Biochemist: The target is the flagellar export chaperone FlgN from an unclassified Colwellia: MAALAAEQLIAQQLLNLQQLEHLLSVEKEILQQQDPEALISVTEQKRALLEAIQKLDEQNAQNILVKNEIASGIHHKDITEIEAILLRCKDKNHINGQIIQHSSLAAERMKNSLLENHNRSSMTYNSKGKKSGGLSSLGIKA

The starting binder is this nanobody: QVQLQESGGGLVQPGGSLRLSCAASGTGSGILNAGWYRQAPGKERELVASIIIWNVTIYAESVEGRFTISRDNVKNTLYLQMNSLKPEDTAMYYCRDERRGSWGQGTQVTVSS

This is the structural model for those sequences.
Amino acid sequence: MAALAAEQLIAQQLLNLQQLEHLLSVEKEILQQQDPEALISVTEQKRALLEAIQKLDEQNAQNILVKNEIASGIHHKDITEIEAILLRCKDKNHINGQIIQHSSLAAERMKNSLLENHNRSSMTYNSKGKKSGGLSSLGIKA
Amino acid sequence: QVQLQESGGGLVQPGGSLRLSCAASGTGSGILNAGWYRQAPGKERELVASIIIWNVTIYAESVEGRFTISRDNVKNTLYLQMNSLKPEDTAMYYCRDERRGSWGQGTQVTVSS
């Protein structure tokens, strides 16, 4: 199998981030509705998407062809949009974390649901940064 | 509004080294596209080094091989390691958040015997 072109790798990550931004908006609505079953579903979708984003982030950070093309400026539009979406995603995730921290009723309902499911989904706001120098530093955790 | 604070400047002899830091605050999103600039007396401010996503780095020809830009996304801090310093490197050094257009206040680097 041939390696993907830098354009395709960049475009795939842009798509992943657009999906993440949408999912974070859906997460906010679910948190405000205090629906623990819907939140479990969104959390799993978010986890899977974050894993895909991180995998591609690590691949791109080590791909010399991708890095050289970015340095030359030929992907400027896509990189600018990726950066803009990343900033919005971090802001949205911060807001969602504040909703969780300040909602004792939502936290209590989620705690009861998670205990019944043996805590299979994480509802935490925090995550650990990575040294990849990019997308893994979003601090978003499923 | 992002706030940038540079540090690490000072007086150093030719051939010496300095490490500049730029701490970013006032933003939960951090800094994704950042650069170091410098301005010597009587000259225009010029780009020294940039770092963007996936640690793509770009250097001015005059500093390539001697300076290294890096970033710690956990501490939200940008660094410039300056080795083999020359009198020509004497300038006020600024960090910039390229997406937001924000500048730090600068830190003076003076290379003199």

Structural biologist: All the structures and binding outcomes we discuss are computed rather than measured.

Biochemist: Numbering sequentially along each chain, take S to A at binder position 29, in CDR1. The serine hydrogen-bonds to target D91 and rests against target K90, with a backbone hydrogen bond there too. What outcome would you anticipate?

Structural biologist: Essentially no change in predicted binding. Alanine keeps both interactions with K90 and loses the bond to D91, which suggests that bond adds little. The starting sequence remains our working design.

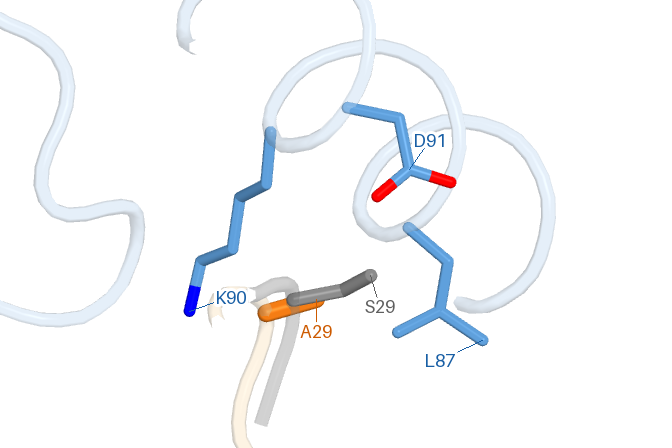
S to A at binder position 29, with the old side chain gray, the new one orange, and target L87, K90 and D91 blue. These views use one predicted model apiece and draw its polar contacts as dashes; the text counts only contacts that most of the models share.

Biochemist: Suppose that same mutation comes with N to D at position 55, a CDR2 residue that only grazes target K67. Would the binder hold on more firmly?

Structural biologist: No, it is predicted to hold far less firmly, and no reliable bound structure emerges. Since the alanine alone is tolerated, suspicion falls on the aspartate. A negative charge may be unwelcome near target D57, or the loop may need asparagine for its shape.

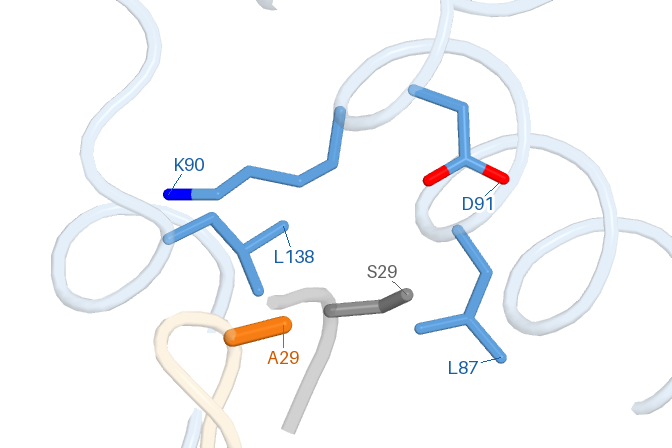
S to A at binder position 29 in the double mutant, with target L87, K90 and D91.

Biochemist: Would N to Y at position 55 alone, replacing that same lightly engaged asparagine, be a step backward?

Structural biologist: Yes, modelled binding worsens greatly, and the binder cannot be placed with confidence. The asparagine's sparse contacts don't explain that. Tyrosine is uncharged, so a role for asparagine in shaping CDR2 would fit both mutants better than charge alone.

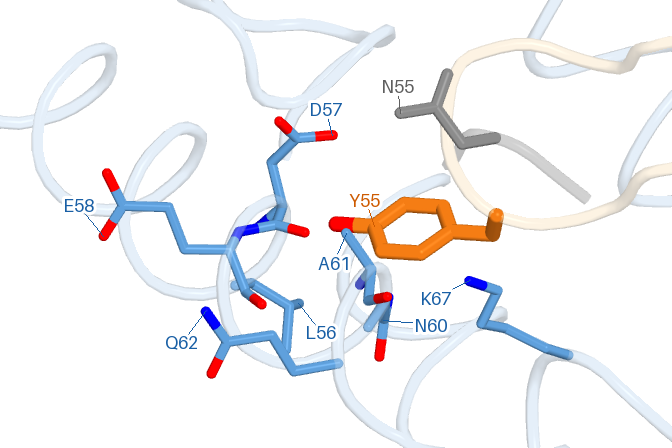
N to Y at binder position 55, overlaid on the working design's pose, with target D57, N60, A61 and K67.

Biochemist: What happens to affinity with G to N at position 28? That CDR1 glycine hardly reaches target K90.

Structural biologist: Predicted affinity rises, and this mutant becomes the working design. The asparagine lies against target H94 and hydrogen-bonds to it. Its amide probably helps by reaching a polar partner that glycine, lacking a side chain, leaves unused.

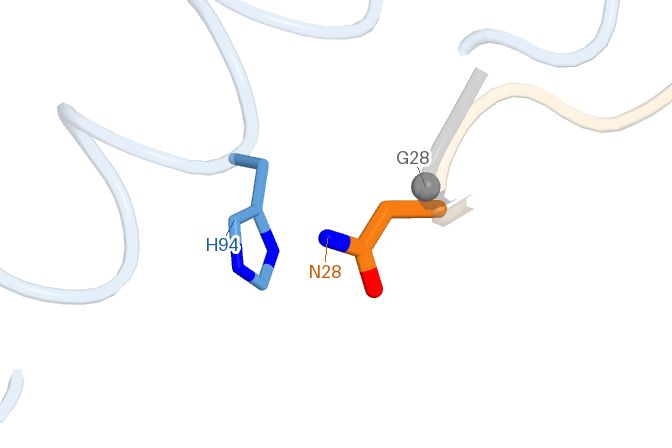
G to N at binder position 28, with target H94.

Biochemist: Binder L32, also in CDR1, sits against target E83, L86 and L87. Does L to R at position 32 outperform the working design?

Structural biologist: No, it is predicted to underperform badly, with no trustworthy pose to inspect. The target's leucines offer a greasy stretch of helix, which likely suits a hydrophobic partner much better than a long, charged one.

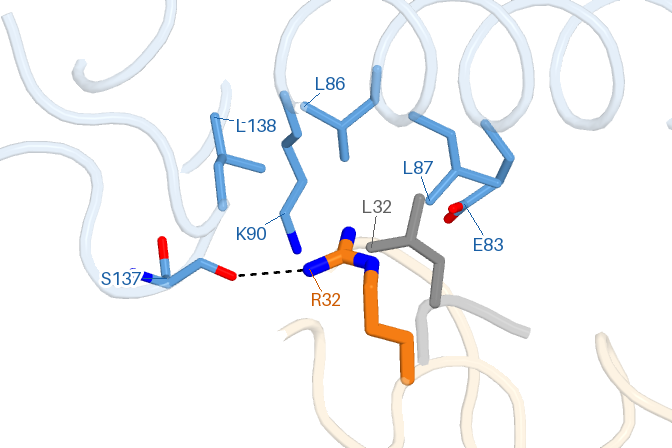
L to R at binder position 32, with target E83, L86, L87 and K90.

Biochemist: In CDR3, binder R99 forms a salt bridge with target E83 and leans on both E83 and L87. What would you expect from R to A at position 99?

Structural biologist: A decline in computed binding. Alanine retains only a glancing contact with L87. Losing the charge pairing and the packing together is the likely cost, so arginine stays.

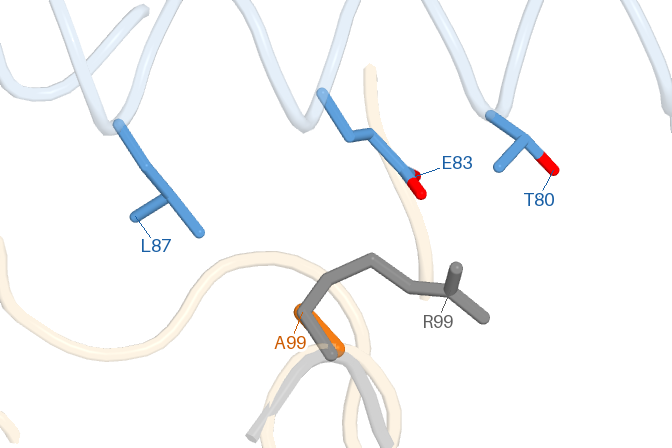
R to A at binder position 99, with target T80, E83 and L87.

Biochemist: Now pair L to I at position 32 with N to G at position 33. The leucine contacts target E83, L86 and L87, while the asparagine touches and hydrogen-bonds to E83. Would the grip be firmer?

Structural biologist: Yes, firmer in the prediction, and both mutations join the working design. Isoleucine covers the same target residues, while glycine nearly lets go of E83. The branched side chain might fit better, or glycine might relieve crowding around E83, but this pair alone cannot tell us which.

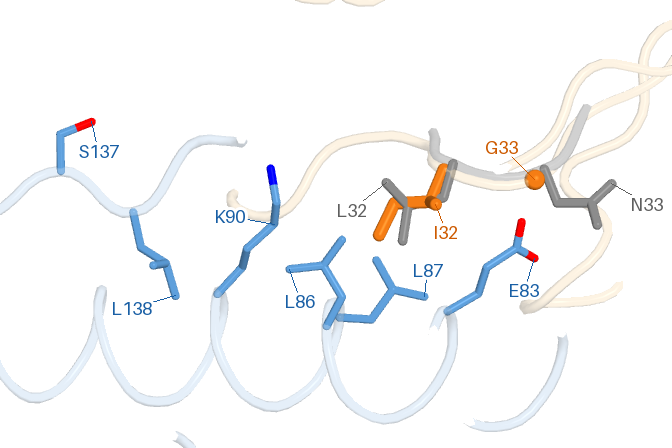
L to I at binder position 32 and N to G at 33, with target E83, L86 and L87.

Biochemist: Binder I53, in CDR2, nestles against target I79 and E83, with a backbone hydrogen bond to E83. Would I to M at position 53 set us back?

Structural biologist: Yes, predicted binding worsens sharply, leaving the bound arrangement uncertain. Methionine is hydrophobic too, so I infer that shape matters here, with compact, branched isoleucine fitting where a longer, flexible chain does not.

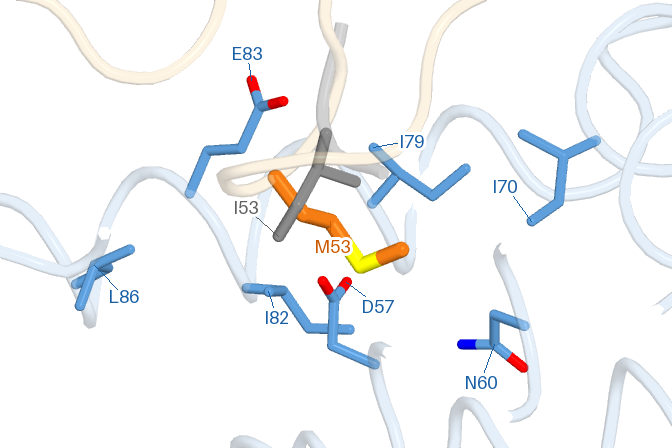
I to M at binder position 53, with target I79, I82, E83 and L86.

Biochemist: Its neighbour, binder I52, rests on target I70. How does affinity respond to I to R at position 52?

Structural biologist: Computed affinity rises, so the arginine is carried forward. It trades the I70 contact for a hydrogen bond to target T80 and a salt bridge with target E83, and binder S29 now meets target L87. Those polar bonds look attractive, but the gain could also come from removing isoleucine and letting the binder settle differently.

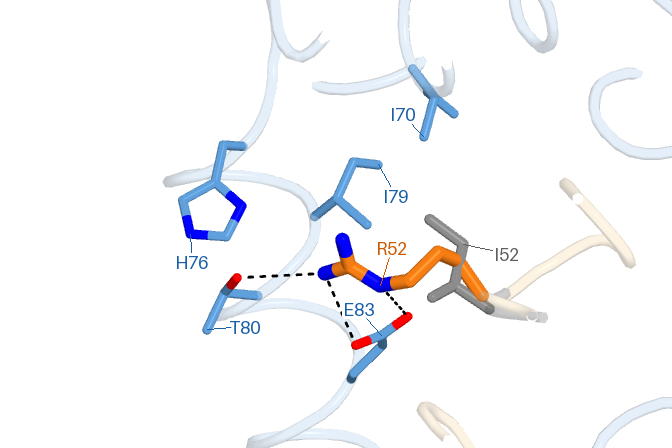
I to R at binder position 52, with target I70, T80 and E83.

Biochemist: Binder G33 only brushes target E83. Does G to Q at position 33 beat the working design?

Structural biologist: No, it is predicted to bind less well. Glutamine packs against E83, and binder R99 gains a hydrogen bond to the backbone of target T80. However, binder S29, I53 and R99 lose their packing against target L87, I79 and E83, respectively. The added bulk seems to unsettle other contacts.

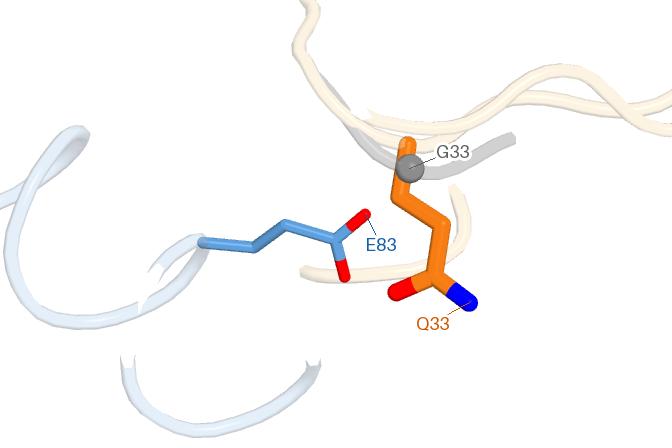
G to Q at binder position 33, with target E83.

Biochemist: What would you anticipate from N to F at position 28 together with V to G at position 56? The asparagine bonds to target H94, and the CDR2 valine lies against target K67, I70 and A71.

Structural biologist: A steep decline in predicted binding, without a dependable pose. Phenylalanine cannot reproduce the amide's hydrogen bond, and glycine removes the valine's hydrophobic surface. Either loss, or both, could be responsible.

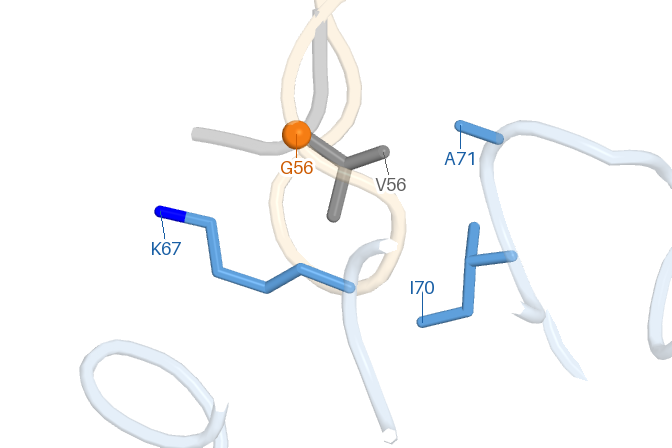
V to G at binder position 56, overlaid on the working design's pose, with target K67, I70 and A71.

Biochemist: Binder S29 currently touches target L87 and K90 and has its hydrogen bonds to K90 and D91. With S to F at position 29, would the binder hold more tightly?

Structural biologist: No, less tightly, as modelled. The ring contacts target K90, D91 and H94, but those hydrogen bonds disappear. Binder N28 also loses its hold on H94, and binder R99 leaves target L87. The ring probably displaces the neighbouring asparagine from a useful contact.

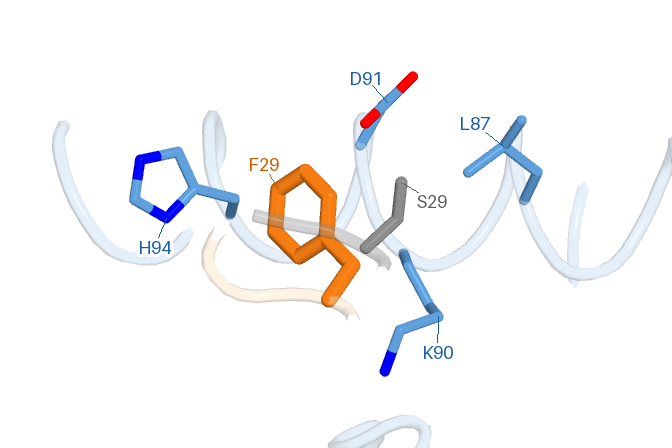
S to F at binder position 29, with target L87, K90, D91 and H94.

Biochemist: Take that same serine and the asparagine that skims target K67. Would S to N at position 29 plus N to E at position 55 be a step backward?

Structural biologist: Yes, binding is expected to worsen. Binder N29 keeps the bonds to target K90 and D91, but neither it nor binder R99 now packs against target L87. Binder E55 still only skims K67. The lost packing may matter, as may replacing N55 again, and I cannot separate them.

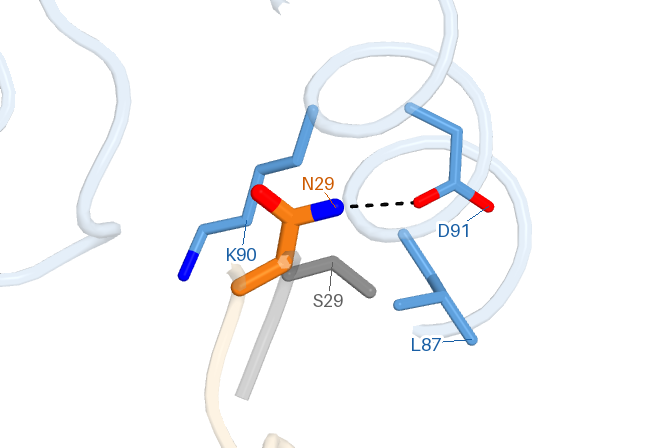
S to N at binder position 29, with target L87, K90 and D91.

Biochemist: Binder R52 has its hydrogen bond to target T80 and salt bridge with target E83. What does R to A at position 52 do to affinity?

Structural biologist: Predicted affinity holds steady, although alanine loses both bonds and scarcely reaches E83. This suggests the earlier gain owes more to removing isoleucine than to adding arginine. A salt bridge can bring little net benefit, because both charges give up contact with water to form it. The working design keeps R52.

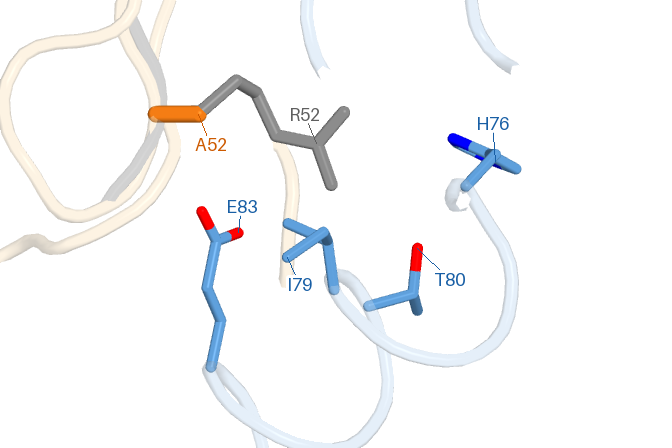
R to A at binder position 52, with target H76, I79, T80 and E83.

Biochemist: Binder R99 now lies along target E83, A84 and L87, still salt-bridged to E83. Does R to K at position 99 do better than the working design?

Structural biologist: No, it falls short in predicted binding. Lysine keeps the salt bridge and packing at E83 and hydrogen-bonds to the backbone of target T80, but gives up A84 and L87. Binder S29 also slips off target L87, and binder I53 off target I79. Charge alone seems insufficient, and arginine's reach and broad, flat tip probably count too.

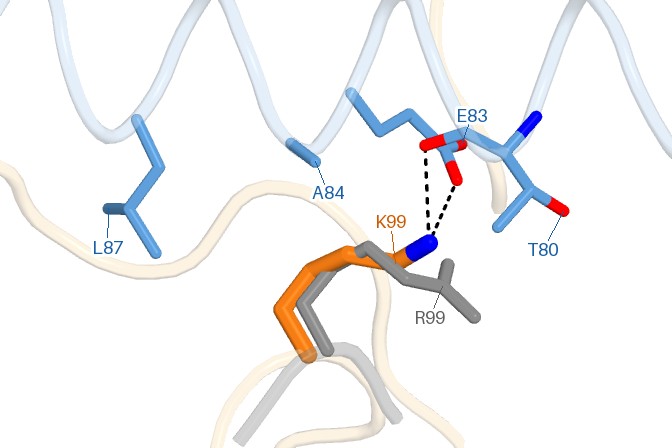
R to K at binder position 99, with target T80, E83, A84 and L87.

Biochemist: Consider I to K at position 53 with W to L at position 54. The isoleucine contacts target I79 and E83. The tryptophan sits among target I10, Q13, D57, N60, A61, V66, I70 and I79, hydrogen-bonding to D57. What do you expect?

Structural biologist: A large drop in computed binding, with no convincing placement of the binder. Lysine would bring charge beside a hydrophobic surface, while leucine would fill less of the tryptophan's pocket and lack its hydrogen bond. Both are plausible causes.

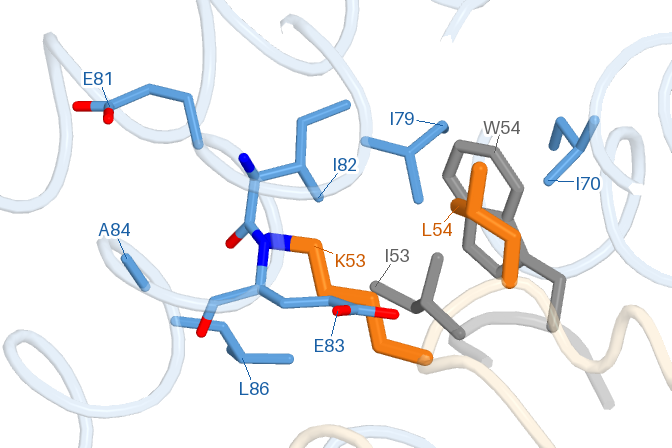
I to K at binder position 53 and W to L at 54, overlaid on the working design's pose, with target I70, I79, I82 and E83.

Biochemist: What about G to Y at position 33 with W to H at position 54, replacing the glycine that brushes target E83 and that same pocket-filling tryptophan? Would the hold be firmer?

Structural biologist: No, it is predicted to be far weaker, and the pose is too uncertain to read contacts from. Tyrosine may crowd position 33, as glutamine appears to, and histidine may be too small and polar for the pocket. Neither mutation is seen alone.

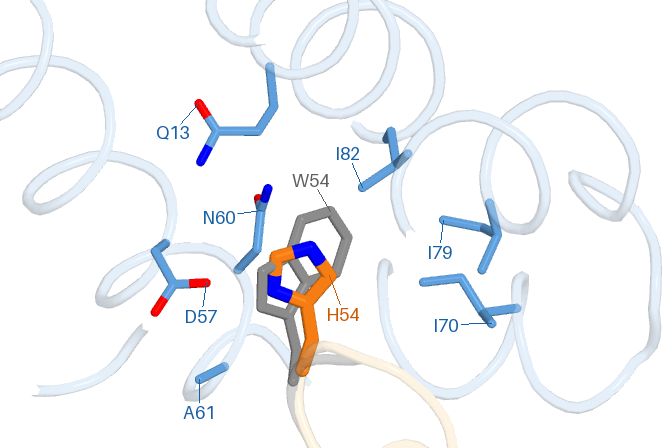
W to H at binder position 54, overlaid on the working design's pose, with target Q13, D57, N60, I70 and I79.

Biochemist: Binder I32 sits against target E83, L86 and L87. Would I to L at position 32, restoring the original residue, lose ground?

Structural biologist: No, the prediction is more like standing still. Leucine touches the same residues, though binder W54 loses some packing against target Q13 and D57. Since the two side chains perform alike here, glycine at 33 is the likelier source of the earlier paired gain. I32 stays.

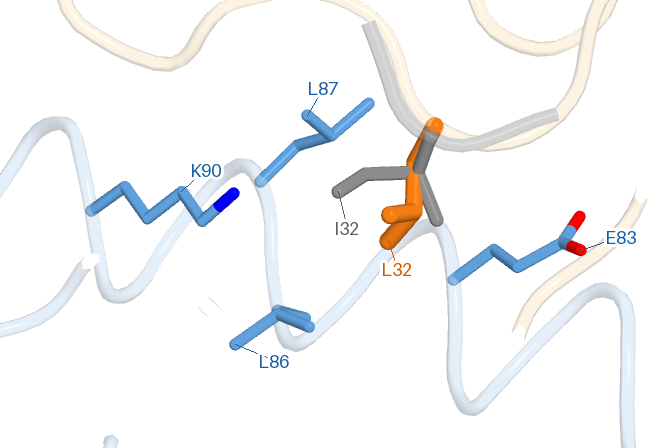
I to L at binder position 32, with target E83, L86, L87 and K90.

Biochemist: Which design comes out best overall?

Structural biologist: The one with G to N at position 28, L to I at 32, N to G at 33 and I to R at 52. It is predicted to bind far better than the starting nanobody, with a confidently modelled interface. Its sequence is: QVQLQESGGGLVQPGGSLRLSCAASGTNSGIIGAGWYRQAPGKERELVASIRIWNVTIYAESVEGRFTISRDNVKNTLYLQMNSLKPEDTAMYYCRDERRGSWGQGTQVTVSS

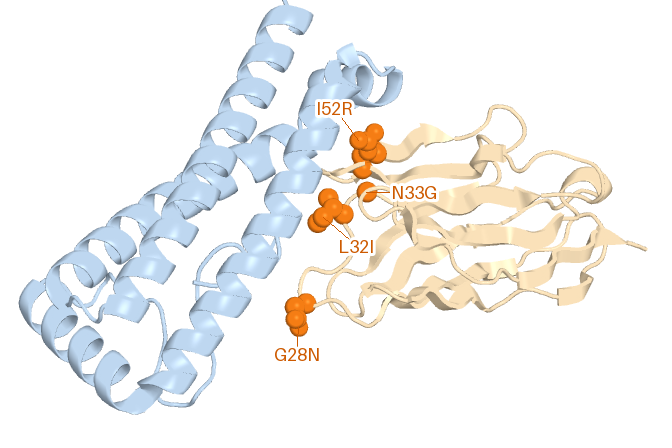
The whole final complex, with the target pale blue, the binder pale orange and the side chains that differ from the start as orange spheres.

Biochemist: So what does this target want from a binder?

Structural biologist: The predictions favor a hydrophobic CDR2, with branched I53 against target I79, a large aromatic W54 in the pocket around target D57, I70 and I79, and V56 and I58 near target A71. The case for W54 and V56 rests on contacts and double mutants, and that for I58 on contacts alone.

Along the target helix from E83 to H94, they favor a binder with isoleucine or leucine at 32, arginine at 99 for both charge and packing, and asparagine at 28 to reach H94. Small residues suit the nearby positions, with serine or alanine at 29 and glycine at 33. At 52, arginine and alanine serve about equally, and isoleucine appears less suitable.

They argue against bulk at binder positions 29 and 33, arginine at 32, methionine at 53 and a shorter side chain at 99. They also favor keeping binder N55, since every mutant that replaces it fares worse, even though it hardly touches the target.